The target is an HMA domain-containing protein from Acereae.

Target sequence: MKQKIVIKVQVRCNKCRPKAMKIAAGEDGVISIAWEGVDKDRVVVIGDGVDAATLTINLSKKLGCAHLLLVEEVKEKNEEKKKEKKEEQKNPVVVYDVGCTSPCNIM

Starting minibinder: SNSSEEENKVIEKGEKYVEEIQKYIKKGDLDKAEEILKEFREFLKENDHFDVVEDFRDIAAALEKIIIKLKAQ

Here is the predicted structure of the unmutated complex.
Amino acid sequence: MKQKIVIKVQVRCNKCRPKAMKIAAGEDGVISIAWEGVDKDRVVVIGDGVDAATLTINLSKKLGCAHLLLVEEVKEKNEEKKKEKKEEQKNPVVVYDVGCTSPCNIM
Amino acid sequence: SNSSEEENKVIEKGEKYVEEIQKYIKKGDLDKAEEILKEFREFLKENDHFDVVEDFRDIAAALEKIIIKLKAQ
Repeated sequence: MKQKIVIKVQVRCNKCRPKAMKIAAGEDGVISIAWEGVDKDRVVVIGDGVDAATLTINLSKKLGCAHLLLVEEVKEKNEEKKKEKKEEQKNPVVVYDVGCTSPCNIM
Repeated sequence: SNSSEEENKVIEKGEKYVEEIQKYIKKGDLDKAEEILKEFREFLKENDHFDVVEDFRDIAAALEKIIIKLKAQ
């Protein structure tokens, strides 16, 4: 079962995104990793059997903060008309903002 | 020269390599993805004095595993 997982991370320095990608790439089942958002601070993971909660915790431990915004089943497909409305029907609000503690080291 | 500026350029280019490799994986052009992965590893070797390169090496290894798995199907 393929999933789309979107996690907002704290990007305080230019080393934060490579570190986030390394952590995501180390999770079992990850197929692809991308960045979204105006500030490119939302890591988008496509994968099969990925533990989104564990990934979010691992990102939070390294980057200081991570917020799981979306977990969505990705349907492979012949039904491309569904793609147009997935995000419109599911319009999750960021409401699970837990406090941030550890900054990314900058130098 | 400012070493922070040089490191930023390395990070930006590394991210572009990762993006390009995944673009070709998504297209199913695994030979091109492997070609770009080889270029990425050479780029990392040329810039091996930046600590961030180790993170990119781990990413490159993960992309290689994905390509190998897809080619075996």

All structures and binding changes here come from a computational model judging predicted interfaces, not from measurements.

What happens when the starting binder takes Ile11Ser and Asp55Gln?

Prediction: The modelled interface deteriorates sharply. Ile11, in the binder's first helix, rests against target Asn14 and Pro18, while Asp55, in its third helix, forms salt bridges with target Lys19 and Lys22. The mutant gives up both a hydrophobic side chain and a negative charge, and it cannot be placed on the target with confidence. The starting design remains the baseline.

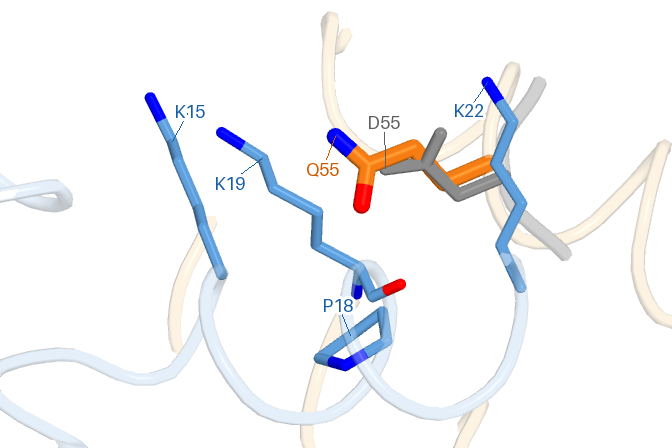
Asp55Gln, with the old side chain in gray, the new one in orange, and target Lys15, Pro18, Lys19 and Lys22 in blue. Each close-up shows one of several predicted models, with close polar atoms joined by dashes; the text goes by what most predictions agree on, which may be fewer bonds.

How does the binder respond to Glu15Ile with Ile66Met?

Prediction: This pair is expected to help. In the first helix, Ile15 trades the glutamate's salt bridge to target Arg17 for packing against Arg17 and Met21, and binder Val18 now meets Met21 too. In the third helix, Met66 keeps the contact with target Ile31. Better hydrophobic cover for Met21 is a plausible reason, though either change could contribute. Both enter the baseline.

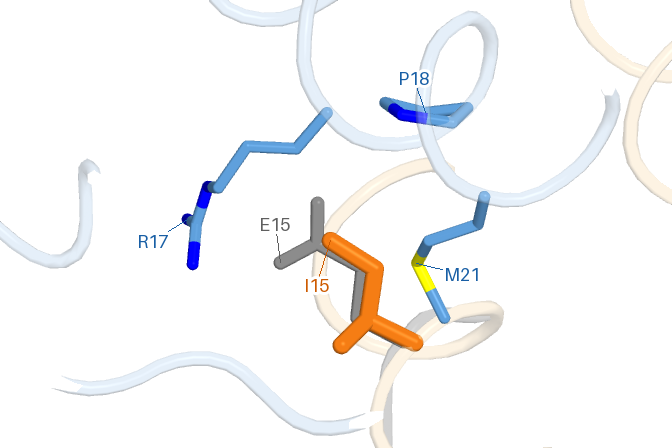
Glu15Ile beside target Arg17, Pro18 and Met21.

What about valine at two first-helix positions, Ile15Val and Gln22Val?

Prediction: The mutant is predicted to bind much worse. Val15 still touches target Met21 but no longer Arg17. Val22 stays against target Ser32, yet loses the glutamine's packing on Ile33 and its hydrogen bond to that residue's backbone. Valine is short and has no polar group on its side chain, which may explain these losses. The baseline stands.

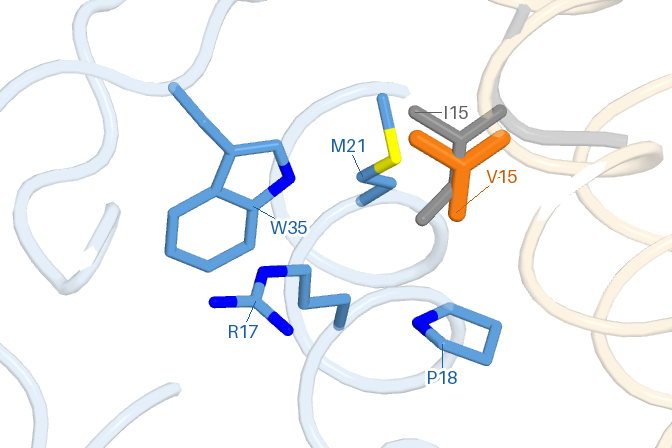
Ile15Val with target Arg17, Pro18, Met21 and Trp35.

What do Asp55Glu and Ile59Phe do in the third helix?

Prediction: They are expected to hurt badly. Glu55 keeps the negative charge but loses the salt bridges to target Lys19 and Lys22, suggesting that side-chain length matters as well. Where Ile59 sits against target Met21 and Lys22, the bulkier Phe59 meets Met21, Ala25 and Ile33. Neither change is kept.

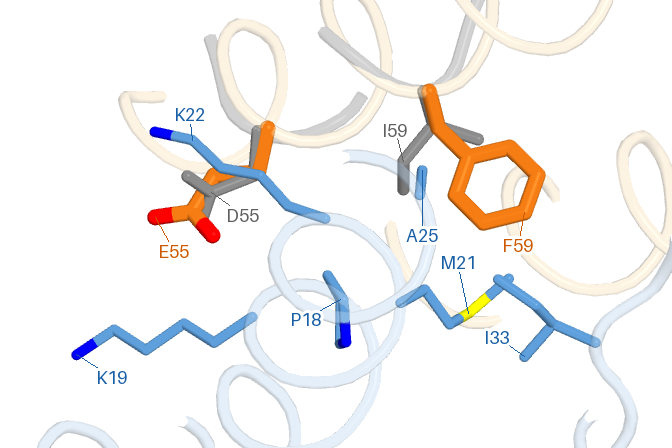
Asp55Glu and Ile59Phe among target Pro18, Lys19, Met21, Lys22, Ala25 and Ile33.

How does Asn8Gln fare alongside Gln22Asp?

Prediction: The modelled interface deteriorates. Asn8, early in the first helix, packs against target Asn14 and hydrogen-bonds to it, whereas the longer Gln8 only grazes it. Asp22 keeps the bond to the backbone of target Ile33 and adds one to Ser32, but stops packing on Ile33. Binder Glu19 also bonds to the backbone of target Trp35. These gains apparently fail to offset the losses, and the baseline holds.

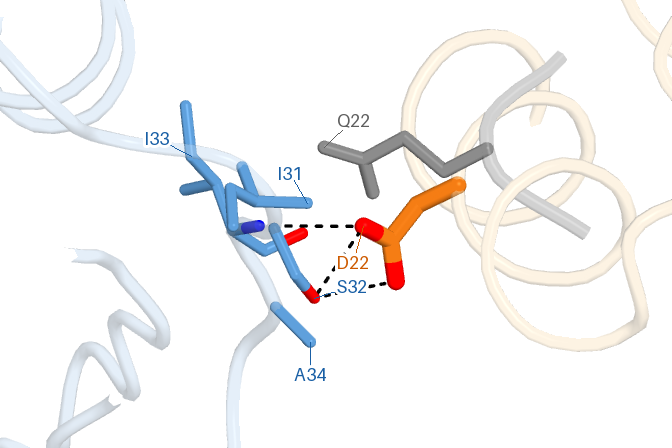
Gln22Asp next to target Ile31, Ser32, Ile33 and Ala34.

What if Ile15Leu is paired with Asp55Gln?

Prediction: Predicted binding is far worse. Leu15 stays on target Arg17 but shifts from Met21 to Pro18. Neutral Gln55 retains only its contact with target Pro18, leaving Lys19 and Lys22 without its salt bridges. Either loss could be costly, and both changes are dropped.

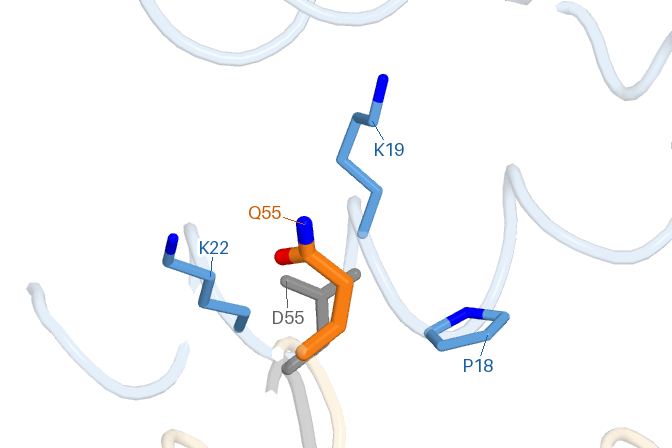
Asp55Gln facing target Pro18, Lys19 and Lys22.

Where do Ile11Leu and Asp51Ser lead?

Prediction: The modelled interface suffers a large setback. Leu11 touches target Asn14, Lys15 and Pro18, just as the isoleucine does. Asp51, in the third helix, has no lasting target contact, and Ser51 merely brushes target Lys15, so the local contacts explain little. Elsewhere, binder Met66 leaves target Ile31 and other packing loosens, perhaps reflecting a small shift in the binder's position. The baseline is unchanged.

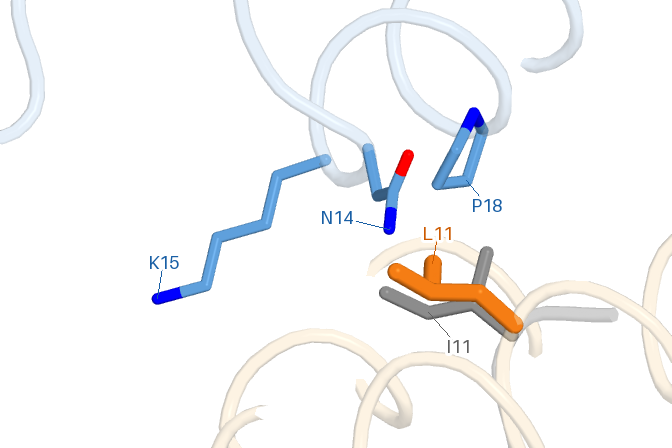
Ile11Leu against target Asn14, Lys15 and Pro18.

What comes of Glu19Met with Met66Ile?

Prediction: This combination is expected to hurt considerably. Glu19, in the first helix, has no stable partner in the baseline, and Met19 makes only glancing contact with target Met21 and Ile33. Ile66 loses the methionine's hold on target Ile31 and just skims Val30. The added hydrophobic side chain seems to find little to pack against. The mutant is set aside.

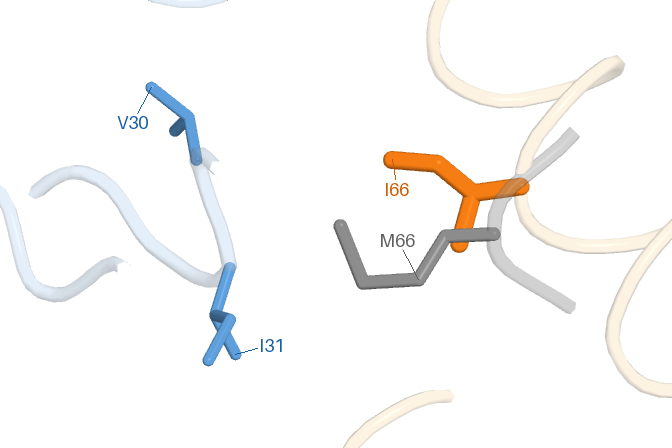
Met66Ile near target Val30 and Ile31.

How do Asp55Gln and Met66Val play out?

Prediction: The binder is predicted to bind much worse. Gln55 lies against target Pro18 and Lys22 but cannot form salt bridges. Val66, likely too short to reach target Ile31, hardly touches Val30. The third helix thus loses contacts at two separate places, and the baseline stays.

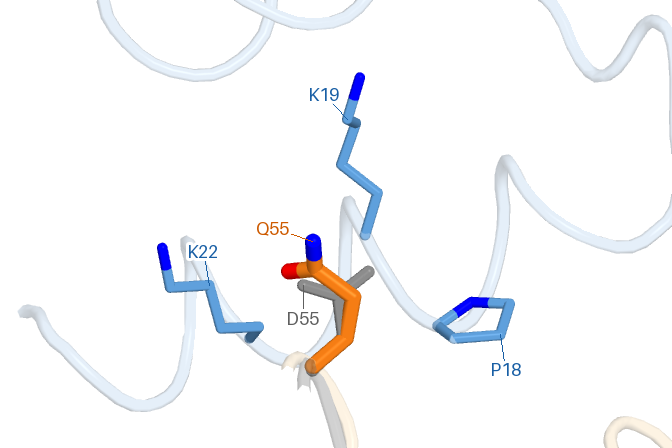
Asp55Gln shown with target Pro18, Lys19 and Lys22.

What is the effect of smaller side chains, with Asn8Ser and Val18Ala?

Prediction: They are expected to hurt. Ser8 preserves the hydrogen bond to target Asn14 but not the packing. Ala18, midway along the first helix, scarcely reaches target Met21, which the valine packs against. The first helix probably fits less snugly as a result, and neither change carries forward.

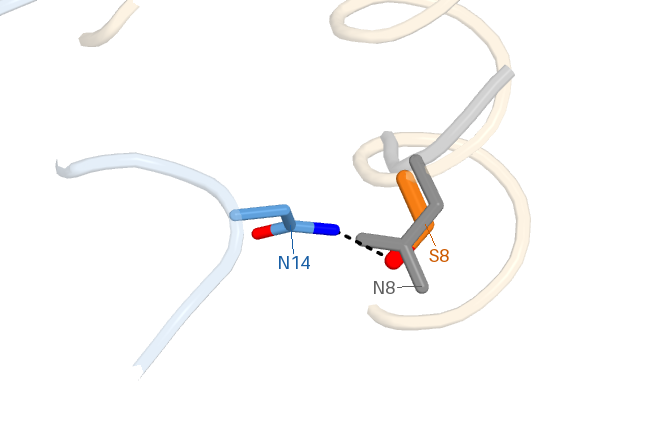
Asn8Ser beside target Asn14.

What do Glu7Gln and Ile59Val bring?

Prediction: The modelled interface is about as good as before. Gln7, near the start of the first helix, gives up the salt bridge to target Lys15 and only brushes it. Val59 keeps the isoleucine's contacts with target Met21 and Lys22. This salt bridge appears dispensable, and a smaller branched side chain seems adequate at binder position 59. The baseline is retained.

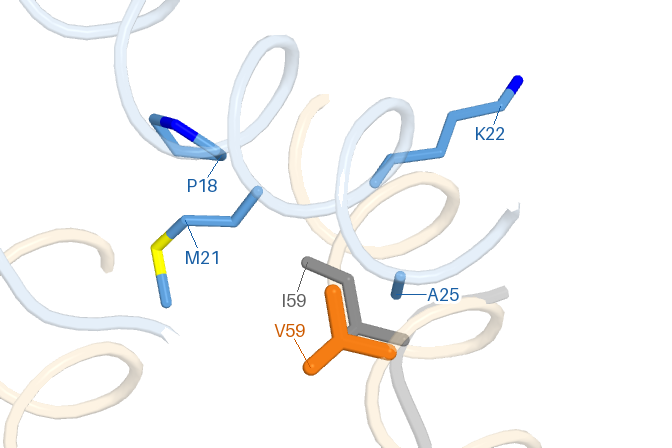
Ile59Val with target Pro18, Met21, Lys22 and Ala25.

How does the interface take Gln22Tyr and Asp58Glu?

Prediction: Expected binding hardly moves. Tyr22 lies across target Ile31, Ser32 and Ile33 but lacks the glutamine's backbone hydrogen bond, while binder Glu19 gains one to the backbone of target Trp35. In the third helix, Glu58 still packs on target Lys22 without the aspartate's salt bridge. Gains and losses may cancel, and the baseline remains.

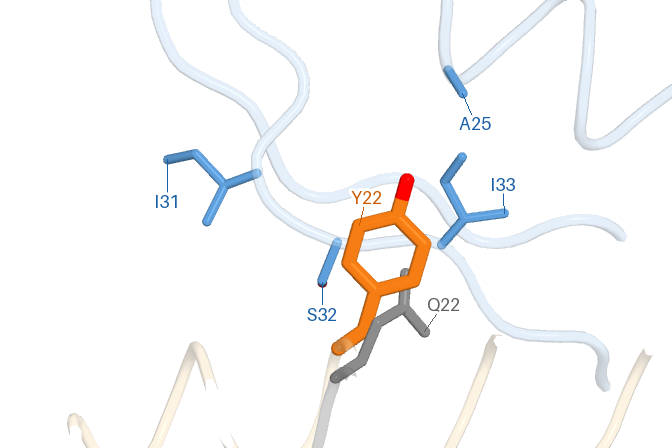
Gln22Tyr alongside target Ala25, Ile31, Ser32 and Ile33.

What follows from Ile15Leu together with Met66Ile?

Prediction: The mutant is predicted to bind worse. Leu15 again keeps target Arg17 and exchanges Met21 for Pro18. This time Ile66 maintains the contact with target Ile31. Reduced cover for Met21 is the more visible difference, but the blame cannot be pinned on one change. Both are left behind.

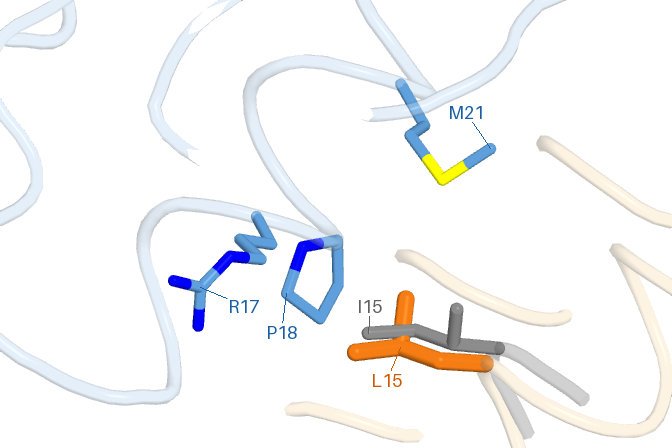
Ile15Leu by target Arg17, Pro18 and Met21.

What happens with Gln22Ser and Lys26Leu, a turn apart on the first helix?

Prediction: The modelled interface improves. Ser22 stops packing on target Ile33 but keeps the bond to its backbone and the contact with Ser32. Lys26 has no consistent partner, whereas Leu26 settles against target Ser32 and Ile46. Binder Ile25 now meets target Ile31, and binder Glu19 packs on target Ala34 and bonds to the backbone of Trp35. A small residue beside a hydrophobic one may let the helix lie closer to the target's strands. This mutant becomes the baseline.

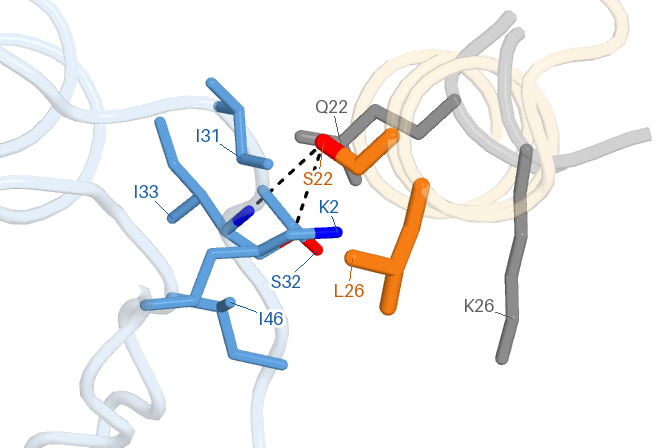
Gln22Ser and Lys26Leu with target Lys2, Ile31, Ser32, Ile33 and Ile46.

How do Ile15Leu and Ser22Thr compare with that baseline?

Prediction: They are expected to hurt a great deal. Leu15 touches target Arg17, Pro18 and Met21, as the isoleucine now does, and Thr22 keeps the serine's contacts with target Ser32 and the Ile33 backbone. Binder Ile25 loses target Ile31, but the contacts do not account for so large a drop. Ile15 and Ser22 stay.

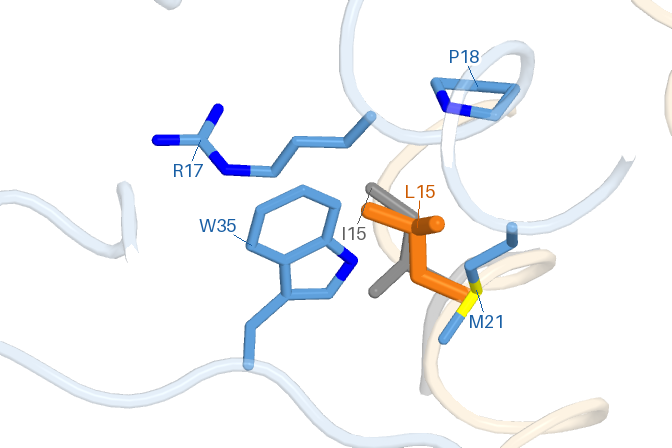
Ile15Leu amid target Arg17, Pro18, Met21 and Trp35.

What about Glu7Asn combined with Phe56Tyr?

Prediction: Modelled binding is essentially level. Asn7 forfeits the salt bridge to target Lys15 and only skims Asn14 and Lys15. Tyr56, in the third helix, rests on target Pro18 as the phenylalanine does, so either aromatic ring seems to serve. The baseline is kept.

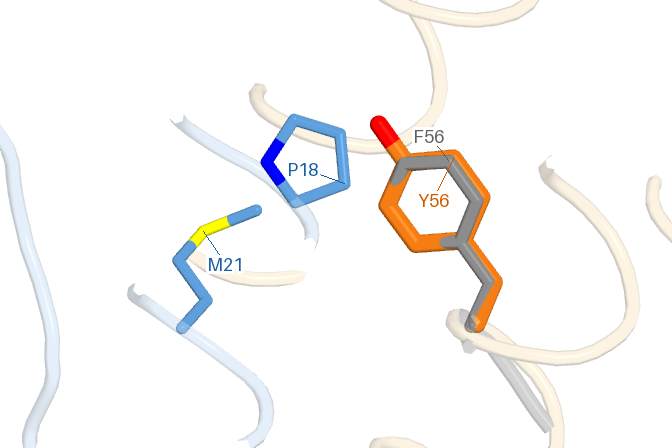
Phe56Tyr near target Pro18 and Met21.

What results from the neighboring changes Glu7Tyr and Asn8Thr?

Prediction: The pair is expected to make little difference. Tyr7 replaces the salt bridge with a hydrogen bond to target Lys15 and packs on Asn14 and Lys15. Thr8 still bonds to target Asn14 but no longer packs on it, and binder Asp51 gains a salt bridge to target Lys15. These exchanges seem to balance, and neither change is adopted.

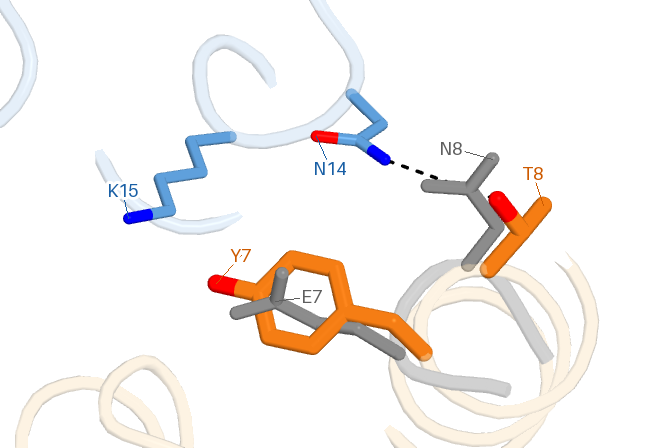
Glu7Tyr and Asn8Thr facing target Asn14 and Lys15.

The best design overall carries Glu15Ile, Gln22Ser, Lys26Leu and Ile66Met. It is predicted to bind far better than the start, with a confidently modelled interface.

Final sequence: SNSSEEENKVIEKGIKYVEEISKYILKGDLDKAEEILKEFREFLKENDHFDVVEDFRDIAAALEKMIIKLKAQ

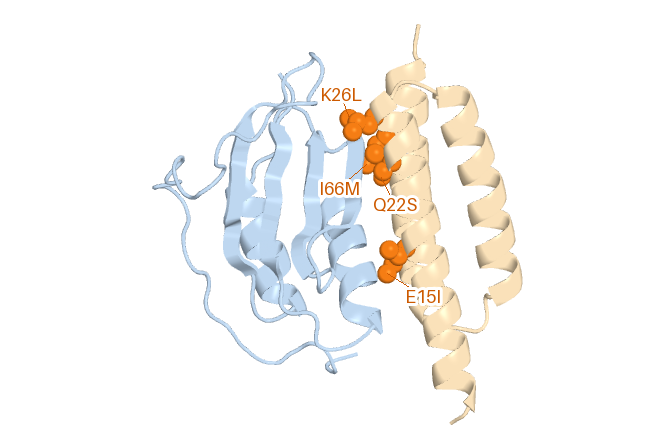
The whole final complex, with the target in pale blue, the binder in pale orange, and side chains that differ from the start as orange spheres.

For this target, the predictions favor hydrophobic cover over the helix bearing Pro18 and Met21. The binder supplies it with Ile11, Ile15 and Val18, an aromatic ring at position 56, and isoleucine or valine at 59. Along the target's strands, they favor a small hydrogen-bonding Ser22 paired with Leu26, plus Met66 reaching target Ile31. Among the binder's polar residues, Asp55 looks most important, bridging target Lys19 and Lys22, since every mutant replacing it fares far worse. Asn8 suits target Asn14, while binder position 7 tolerates varied side chains.

Because the changes come in pairs, individual effects remain inferences. Still, the predictions argue against glutamine or glutamate at binder position 55, leucine or valine at 15, and isoleucine or valine at 66. Similar chemistry is often not enough here, and the length and branching of each side chain appear to matter too.